The binder covered a surface of the target made of an N-terminal strand and a neighbouring helical stretch rich in aspartate and glutamate. The target was a DUF1488 family protein from Sphingomonas, and the binder was a nanobody. All structures and binding effects here were computed rather than measured, and may be mistaken.

Target sequence: MASSLVIDQNSLTDNDRERQVEFTAEIDGDDRDFAVKYAVLKELSGDEPEDDALELFERFSDEIVDVCAEAAMKKPSASLIVIDEGDLE

Starting nanobody: EVQLVESGGGLVQPGGSLRLSCTASGMDFDGRHVGWYRQAPGNQRELAATINLRGRLRYADSVKGRFTISRDKNTVYLQMNSLKPEDTAVYYCHLTDYVSPFEVDIYWGQGTQVTVSS

The predicted pose of the binder on its target:
Amino acid sequence: MASSLVIDQNSLTDNDRERQVEFTAEIDGDDRDFAVKYAVLKELSGDEPEDDALELFERFSDEIVDVCAEAAMKKPSASLIVIDEGDLE
Amino acid sequence: EVQLVESGGGLVQPGGSLRLSCTASGMDFDGRHVGWYRQAPGNQRELAATINLRGRLRYADSVKGRFTISRDKNTVYLQMNSLKPEDTAVYYCHLTDYVSPFEVDIYWGQGTQVTVSS
């Protein structure tokens, strides 16, 4: 039995004001909106994002996607799924 | 075709132990996120224990110190000690295949029932 998560690459946005990377992902045919806080990128990379948040996102996309899939299961009705450093634990 | 087959579930008394196993065919566990989720009746499926592609272990707070995830070649194990009635659930093996940096396929087994009851 399989399911999928596909990030819409055209939706990837570095929101420096809110200090997060935002995107839409299709999960089993349904679009879900996500925001991954800079704190997640800092925890994974060891470095505070400085104009390179999208690069860091892609570098650690494997770990980020896993956490996003888990969060989506926990929050099936949320309009925006916010991922922070606590979701790494 | 990728298939995951769980085994080792059953009925056990509180305080008992079980060891779950998951084997994969069509794909192996090397370099992949693997692990165990569980779903009790009326609840959402939740993480129990996982090993990510970089070897990082994660456990639900409710099982820390009692459950241990490990793997050996093509098998993923969940050692469950000091079992409680609250651990009663269907336990699902899972495997993430990284198709690209922005696309993953997630495979699930059919589940194995664990029942903790006196």
């Amino acid at each position: 039995m399989a399911s999928s998560l596909v990030i819409d690459q055209n939706s990837l946005t570095d929101n420096d004001r809110e200090r997060q990377v935002e995107f839409t992902a299709e999960i089993d045919g349904d679009d879900r909106d996500f925001a991954v806080k800079y704190a997640v990128l800092k925890e994974l990379s060891g470095d505070e994002p400085e104009d390179d948040a999208l690069e860091l996102f892609e570098r650690f996309s494997d770990e980020i996607v896993d956490v996003c899939a888990e969060a989506a299961m926990k929050k099936p009705s949320a309009s925006l799924i916010v991922i922070d450093e606590g979701d790494l634990e | 075709e990728v298939q995951l087959v769980e085994s080792g579930g059953g009925l056990v008394q509180p305080g008992g132990s079980l060891r779950l196993s998951c084997t994969a065919s069509g794909m192996d566990f090397d370099g992949r996120h693997v692990g165990w989720y569980r779903q009790a009746p009326g609840n959402q499926r939740e993480l129990a224990a996982t090993i990510n592609l970089r070897g990082r272990l994660r456990y639900a707070d409710s099982v820390k110190g009692r459950f241990t995830i490990s793997r050996d070649k093509n098998t993923v194990y969940l050692q469950m000690n000091s079992l409680k009635p609250e651990d009663t659930a269907v336990y699902y093996c899972h495997l993430t295949d990284y198709v690209s940096p922005f696309e993953v396929d997630i495979y699930w087994g059919q589940g194995t029932q664990v029942t903790v009851s006196s």

Residues are numbered sequentially along each chain, not by an antibody scheme, and every mutation is in the binder. At the start, the binder's CDR3 paired backbone to backbone with the target strand at Ser3, Leu5 and Ile7, while its CDR2 faced the target's Asp62, Glu63 and Glu70.

The first design, R58K with D105N, was predicted to be affinity-lowering. In CDR2, Arg58 had formed a salt bridge with target Glu70 and a hydrogen bond to the backbone of target Asp87. The shorter lysine only grazed Glu70, which may explain the drop. CDR3 position 105 stayed at the fringe of the interface.

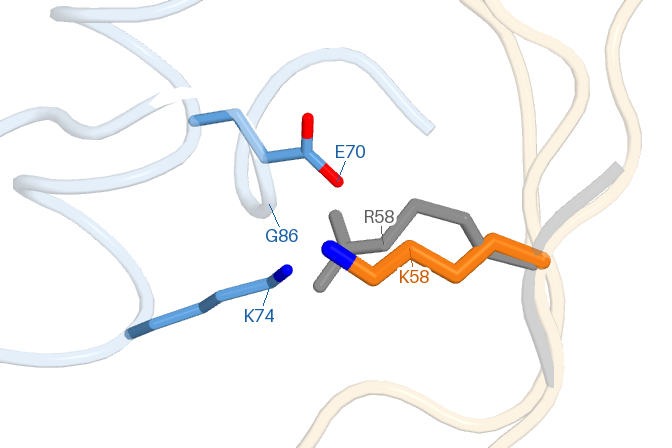
R58K near target Glu70, Lys74 and Gly86, with the old binder laid onto the new pose (old side chain gray, new orange, target residues blue). The close-ups each come from a single predicted structure, whose polar contacts are dashed; the text counts only contacts that most of the models share.

Computationally, the binder carrying F102H and E103F bound far less favorably than the starting nanobody. In CDR3, Phe102 had nestled among the target's Ile7, Gln9, Leu12, Phe57 and Glu58, and Glu103 had rested on target Val6. No reliable pose emerged. Polar histidine may suit that partly hydrophobic pocket poorly, though either mutation could have been responsible.

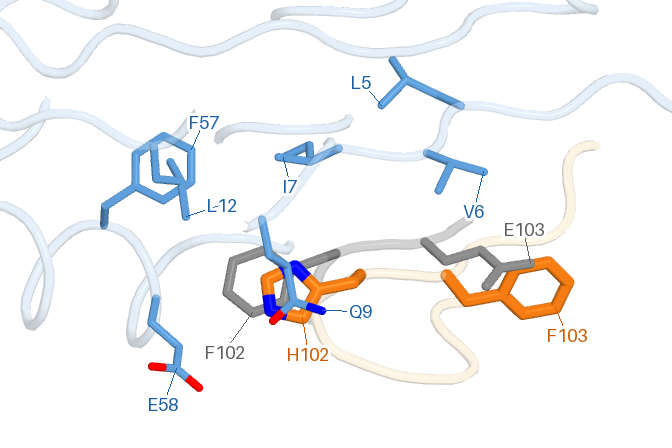
F102H and E103F laid onto the earlier pose, near target Val6, Ile7, Leu12 and Phe57.

With Y98F and D105N, predicted binding stayed level. In CDR3, Tyr98 had lain against target Asp62 and Asp66, hydrogen-bonding to the latter. Phenylalanine gave up that bond but added contact with target Val65, plausibly an even trade. Asn105 again only brushed the strand, and the starting sequence was kept.

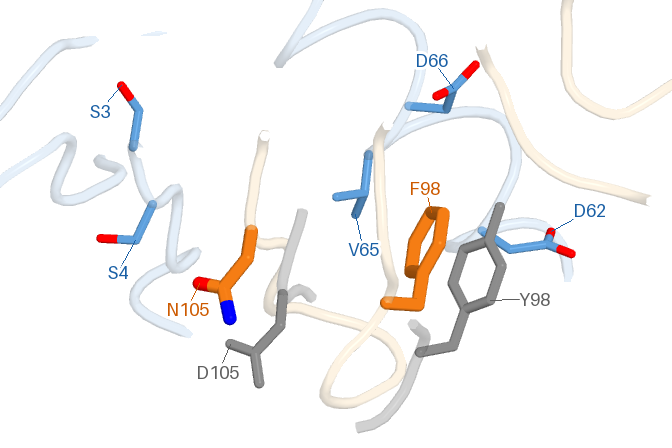
Y98F and D105N with target Ser3, Ser4, Asp62, Val65 and Asp66.

The design with Y98R and V104S was predicted to be strongly affinity-lowering, and it had no dependable pose. Binder Val104 had packed against target Leu5 and Val65, between strand and helix, where serine would offer little nonpolar surface. Arginine at 98 complemented the nearby aspartates in charge, but may not have fitted.

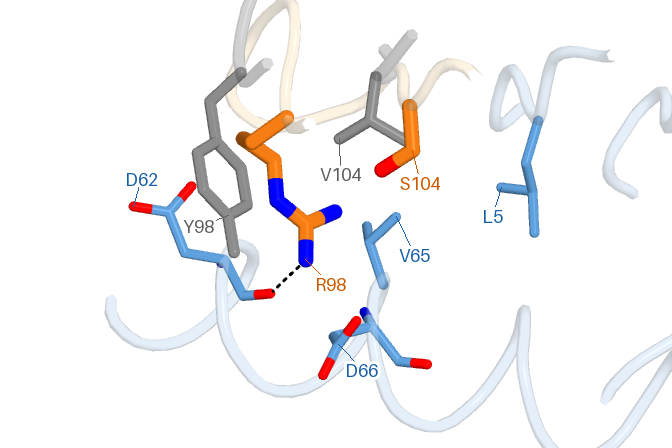
V104S and Y98R with target Leu5, Asp62, Val65 and Asp66.

In the calculations, the binder carrying R54G and F102L compared very poorly with the best design so far. It lacked the CDR2 arginine that had formed salt bridges with target Asp62 and Glu63, as well as the aromatic ring at 102. The model could not place it with confidence, so the two losses could not be weighed separately.

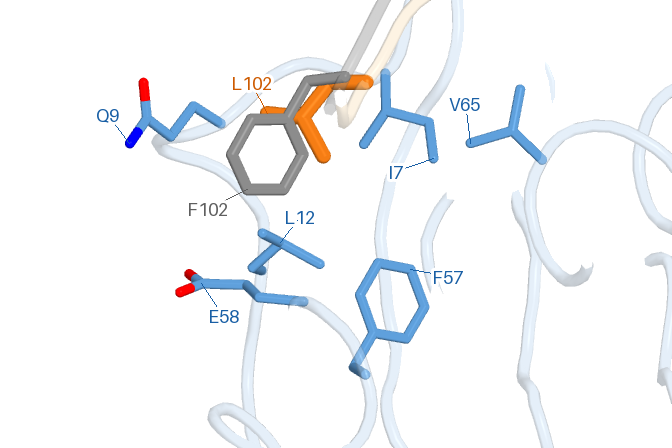
F102L among target Ile7, Gln9, Leu12, Phe57 and Val65.

Given R58K and D105L, expected binding held steady. This time Lys58 kept the salt bridge to target Glu70 and reached Glu89, but lost the bond to Asp87 and sat near the target's like-charged Lys74. Leu105 packed against target Ser4. Gains and losses may have cancelled, and neither mutation was adopted.

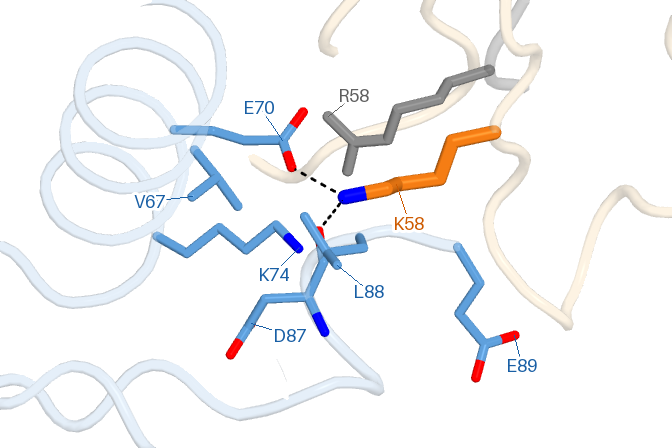
R58K near target Glu70, Lys74, Asp87 and Glu89.

Pairing L53K with Y98F was modelled as affinity-lowering. In CDR2, Leu53 had lain across target Asp62 and Glu63; lysine formed a salt bridge with Asp62 but left Glu63. Phe98 touched target Asp62 and Val65, but no longer Asp66. Since Y98F had been tolerated earlier, suspicion fell on the lysine, despite its complementary charge.

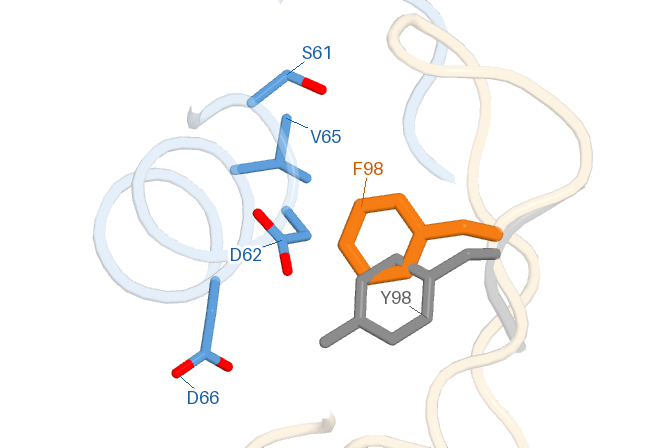
Y98F beside target Ser61, Asp62, Val65 and Asp66.

Computationally, the binder carrying Y98N and P101K bound more favorably than the starting nanobody, and it became the best design so far. Asn98 exchanged the ring's contacts for a hydrogen bond to the backbone of target Asp62. Also in CDR3, Lys101 kept the proline's backbone hydrogen bond to target Ser61 while adding packing and a salt bridge with target Glu58. Reaching another acid without disturbing the backbone bond was a plausible benefit, though the credit belonged to the pair.

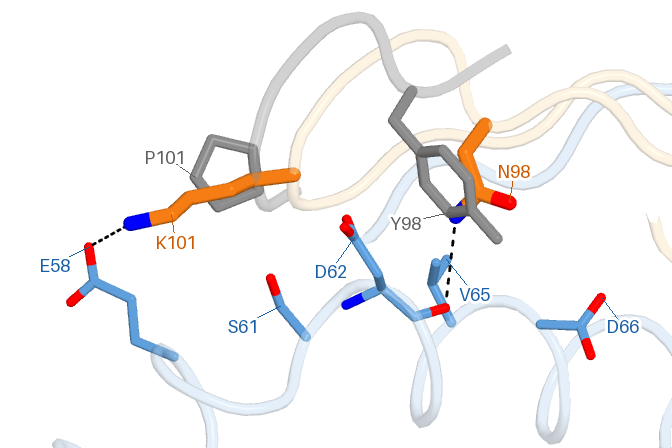
P101K and Y98N with target Glu58, Ser61, Asp62 and Asp66.

With L53Y and Y107L added, predicted binding fell sharply, and no trustworthy pose remained. Binder Leu53 had by now settled against target Asp66, and Tyr107 in CDR3 had covered target Ala2. A bulky ring may have crowded the helix, or the smaller leucine may have loosened the end of the strand pairing.

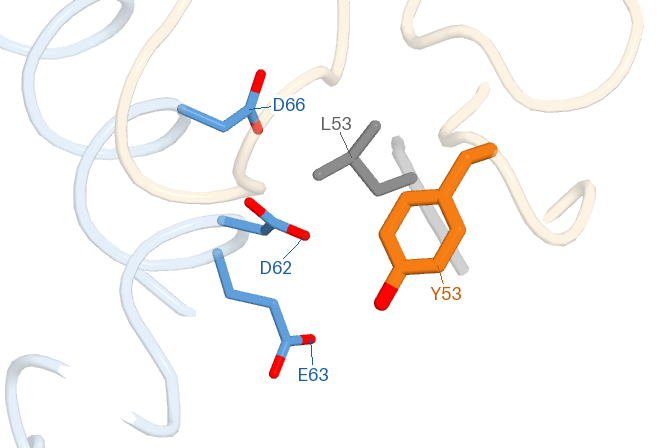
L53Y laid onto the earlier pose, near target Asp62, Glu63 and Asp66.

The combination of L53N and T96V was predicted to be strongly affinity-lowering. Asn53 touched target Asp62 instead of Asp66, and so did Val96 in CDR3, where threonine had only skimmed Asp66. The whole binder shifted, and its CDR1 residue His33 lost its hydrogen bond and packing with target Glu70. The cost may have come from that displacement.

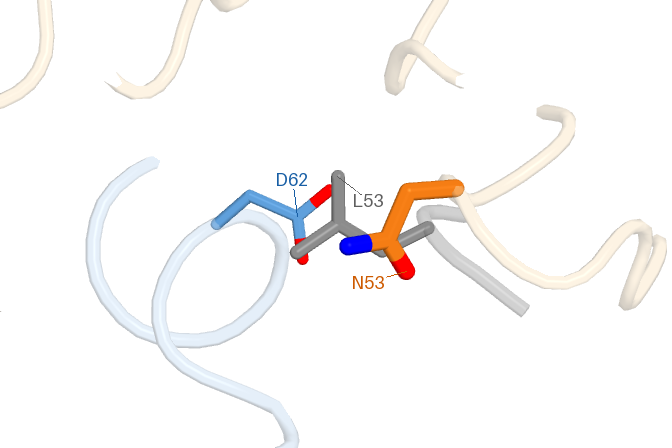
L53N beside target Asp62, with the old binder laid onto the new pose.

The binder carrying T50I and L53H was computed to bind much less well than the best design so far. CDR2 position 50 remained marginal to target Glu70. His53 hydrogen-bonded to target Asp62 and Asp66, but binder His33 lost its bonds to Asp66 and Glu70. New polar contacts can be a poor bargain when established ones disappear with them.

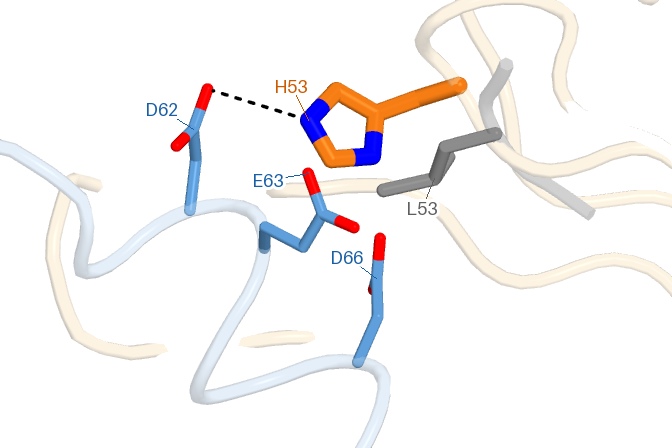
L53H with target Asp62, Glu63 and Asp66.

Given T96L and F102Y, predicted binding rose, and both mutations were carried forward. Leu96 packed against target Asp66 and Ala69, where threonine had hardly reached the helix. Tyr102 kept the backbone pairing with target Ile7 and most of the pocket contacts, gaining Leu12 and losing Glu58. Filling a gap while preserving the aromatic ring apparently outweighed the loss of binder His33's contacts with Asp66.

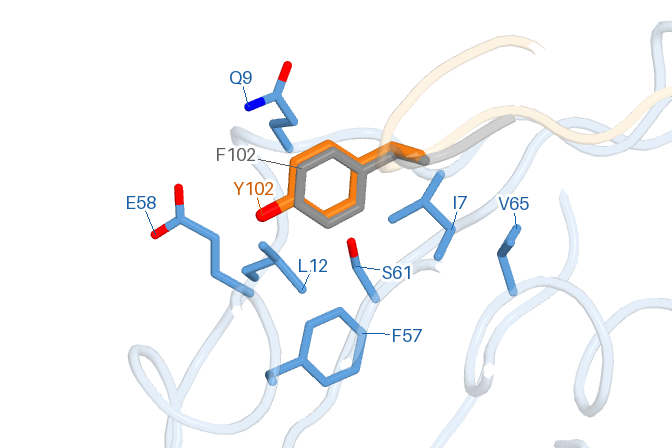
F102Y among target Ile7, Gln9, Leu12, Phe57 and Ser61.

The design with N52S and K101I was modelled as affinity-lowering. CDR2 position 52 made only glancing contact with target Glu63 before and after. Ile101 still lay against target Glu58 and kept the backbone bond to Ser61, but could form no salt bridge, which suggested that the lysine's charge had mattered.

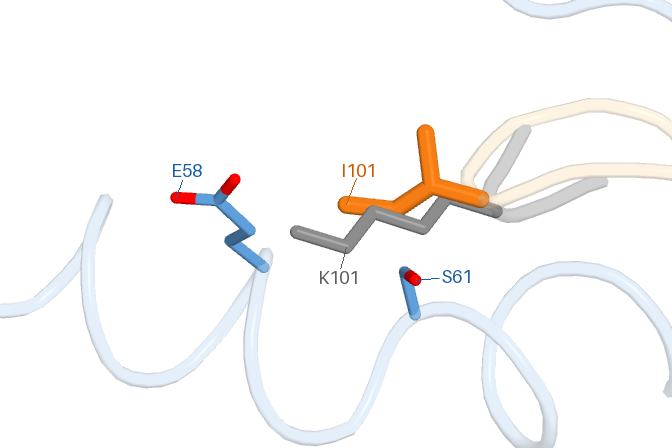
K101I beside target Glu58 and Ser61.

Computationally, the binder carrying L53F and R54S fell far short of the best design so far. Phe53 covered target Asp62 and Glu63, as leucine had in that design, but Ser54 made no lasting contact. Losing the arginine's salt bridges to those acids was the likeliest cause, although binder Lys101 also lost its bond to target Ser61.

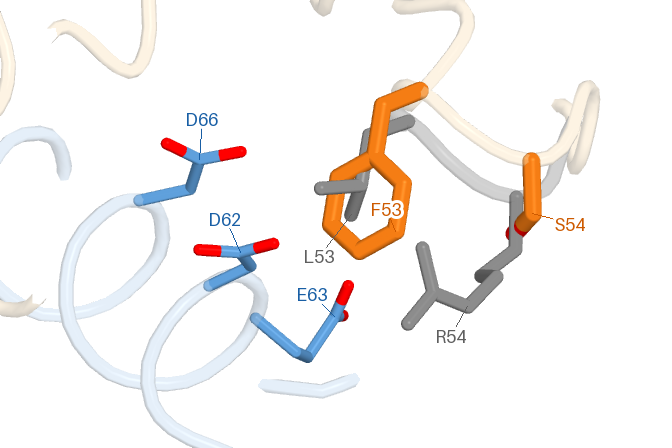
L53F and R54S near target Asp62, Glu63 and Asp66.

With R54W and Y107N, expected binding dropped steeply, and the pose became uncertain. Tryptophan offered bulk but no charge for target Asp62 and Glu63, while asparagine removed the ring that had covered target Ala2. Like glycine and serine before it, an uncharged residue at 54 came with a large predicted loss.

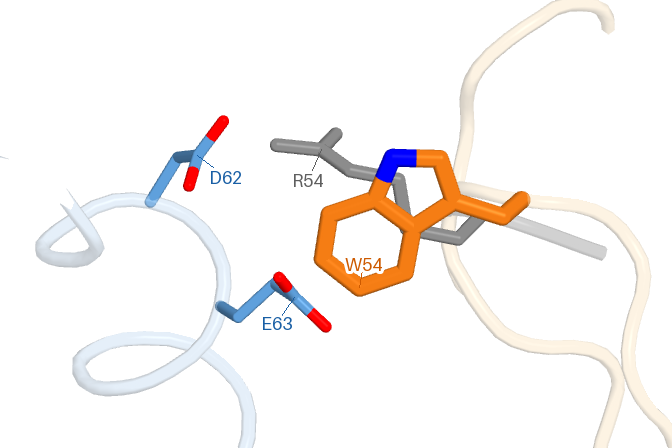
R54W laid onto the earlier pose, near target Asp62 and Glu63.

The pair L96F and Y102E was predicted to be strongly affinity-lowering. Phe96 extended its reach to target Glu70 and Met73, but binder His33 and Tyr37 lost their hydrogen bonds to Glu70. Glu102 kept the backbone pairing, yet packed only against target Gln9. A carboxylate probably suited this pocket badly, given its hydrophobic lining and acidic surroundings.

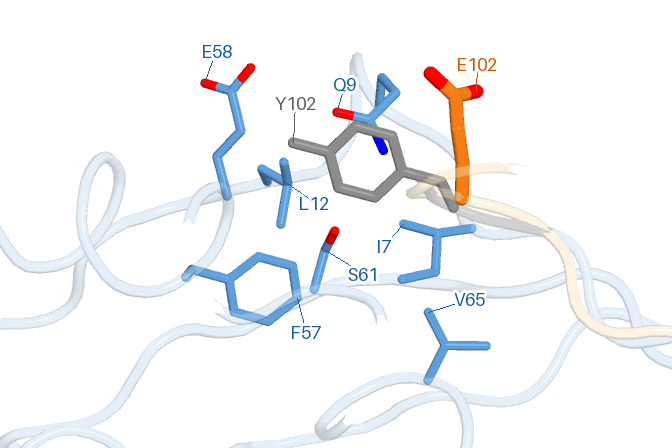
Y102E near target Ile7, Gln9, Leu12, Phe57 and Glu58.

In the model, the binder carrying T50A and V104L bound less favorably than the best design so far. Ala50 lost threonine's faint contact with target Glu70. Leu104 kept its backbone bond to target Leu5 and spread from Val65 onto Asp66 and Ala69. Meanwhile, binder Arg54 lost its salt bridge to Asp62, and His33 and Tyr37 their bonds to Glu70, so the larger side chain may have nudged the binder out of place.

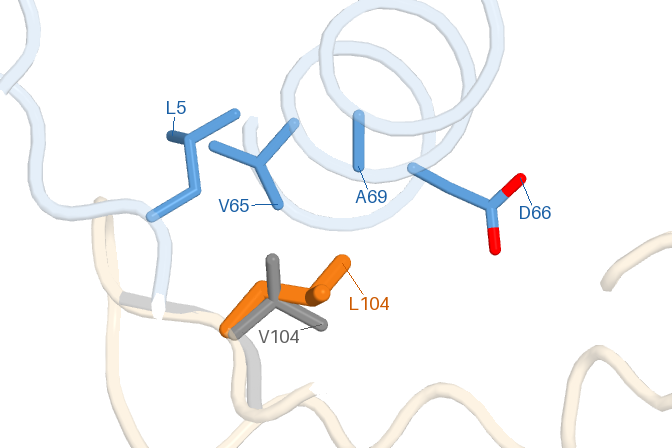
V104L with target Leu5, Val65, Asp66 and Ala69.

Given N52S and R58K, predicted binding rose, making this the best design so far. Ser52 remained peripheral to target Glu63. Lys58 retained the arginine's links to target Glu70 and Asp87 and its packing against Glu89. It gave up a bond to the Glu89 backbone, but no longer sat close to target Lys74. Reduced repulsion might have helped, although both mutations had appeared in designs that brought no gain, so any benefit seemed to depend on context.

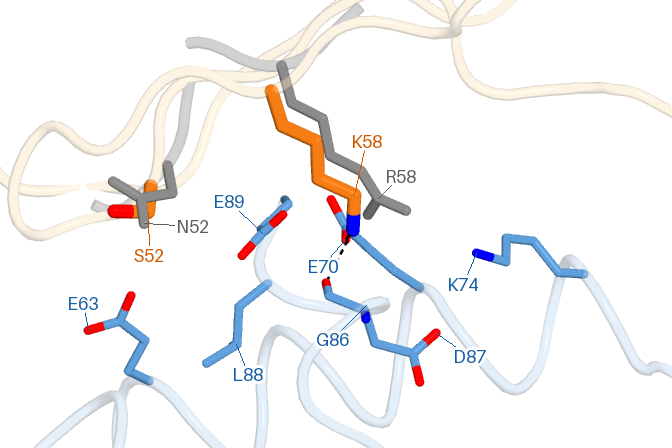
R58K and N52S with target Glu63, Glu70, Lys74, Asp87 and Glu89.

The design with K58T and Y102N was computed to be affinity-lowering. Thr58 still touched target Glu89 but lost Glu70 and Asp87. Asn102 maintained the backbone pairing while giving up the ring's packing against target Ile7, Phe57 and Ser61. Either retreat could have accounted for the decline.

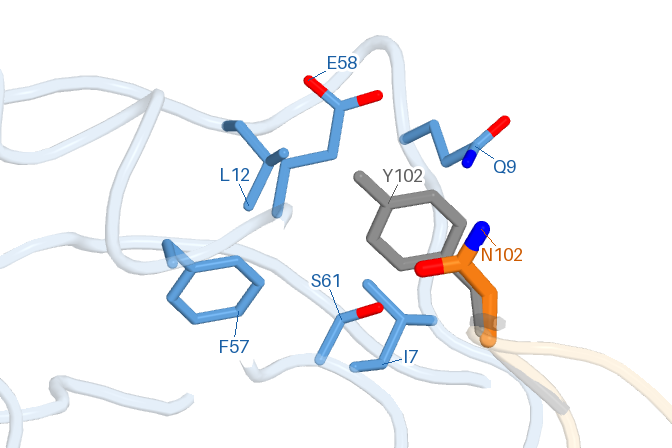
Y102N near target Ile7, Gln9, Phe57 and Ser61.

The best design overall carried N52S, R58K, T96L, Y98N, P101K and F102Y. It had a confidently modelled interface and was predicted to bind far better than the starting nanobody.

Final sequence: EVQLVESGGGLVQPGGSLRLSCTASGMDFDGRHVGWYRQAPGNQRELAATISLRGRLKYADSVKGRFTISRDKNTVYLQMNSLKPEDTAVYYCHLLDNVSKYEVDIYWGQGTQVTVSS

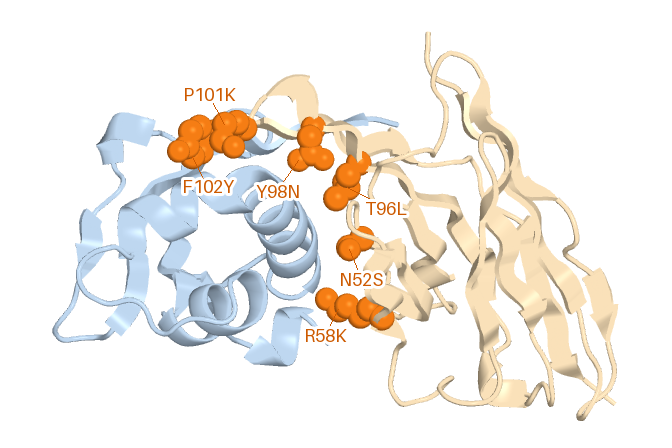
The final complex, with the target pale blue, the binder pale orange and side chains that differ from the start as orange spheres.

Because mutations always came in pairs, preferences at single positions remained inferences. The predictions favored a CDR3 paired with the target strand at Ser3, Leu5 and Ile7, with tyrosine or phenylalanine at binder position 102 filling the pocket by target Ile7 and Phe57. They favored moderate aliphatic side chains against the helix: Leu53 by target Asp62, Leu96 by Asp66 and Val104 by Val65. A small polar residue at 98 could hydrogen-bond there too. They also favored positive charges placed to meet particular target acids: Arg54 for Asp62 and Glu63, lysine or arginine at 58 for Glu70, and Lys101 near Glu58. Designs fared worse in the predictions when they removed those charges, replaced Leu53, Val104 or Tyr107, put anything but phenylalanine or tyrosine at 102, or added contacts at the expense of binder His33's hold on target Glu70.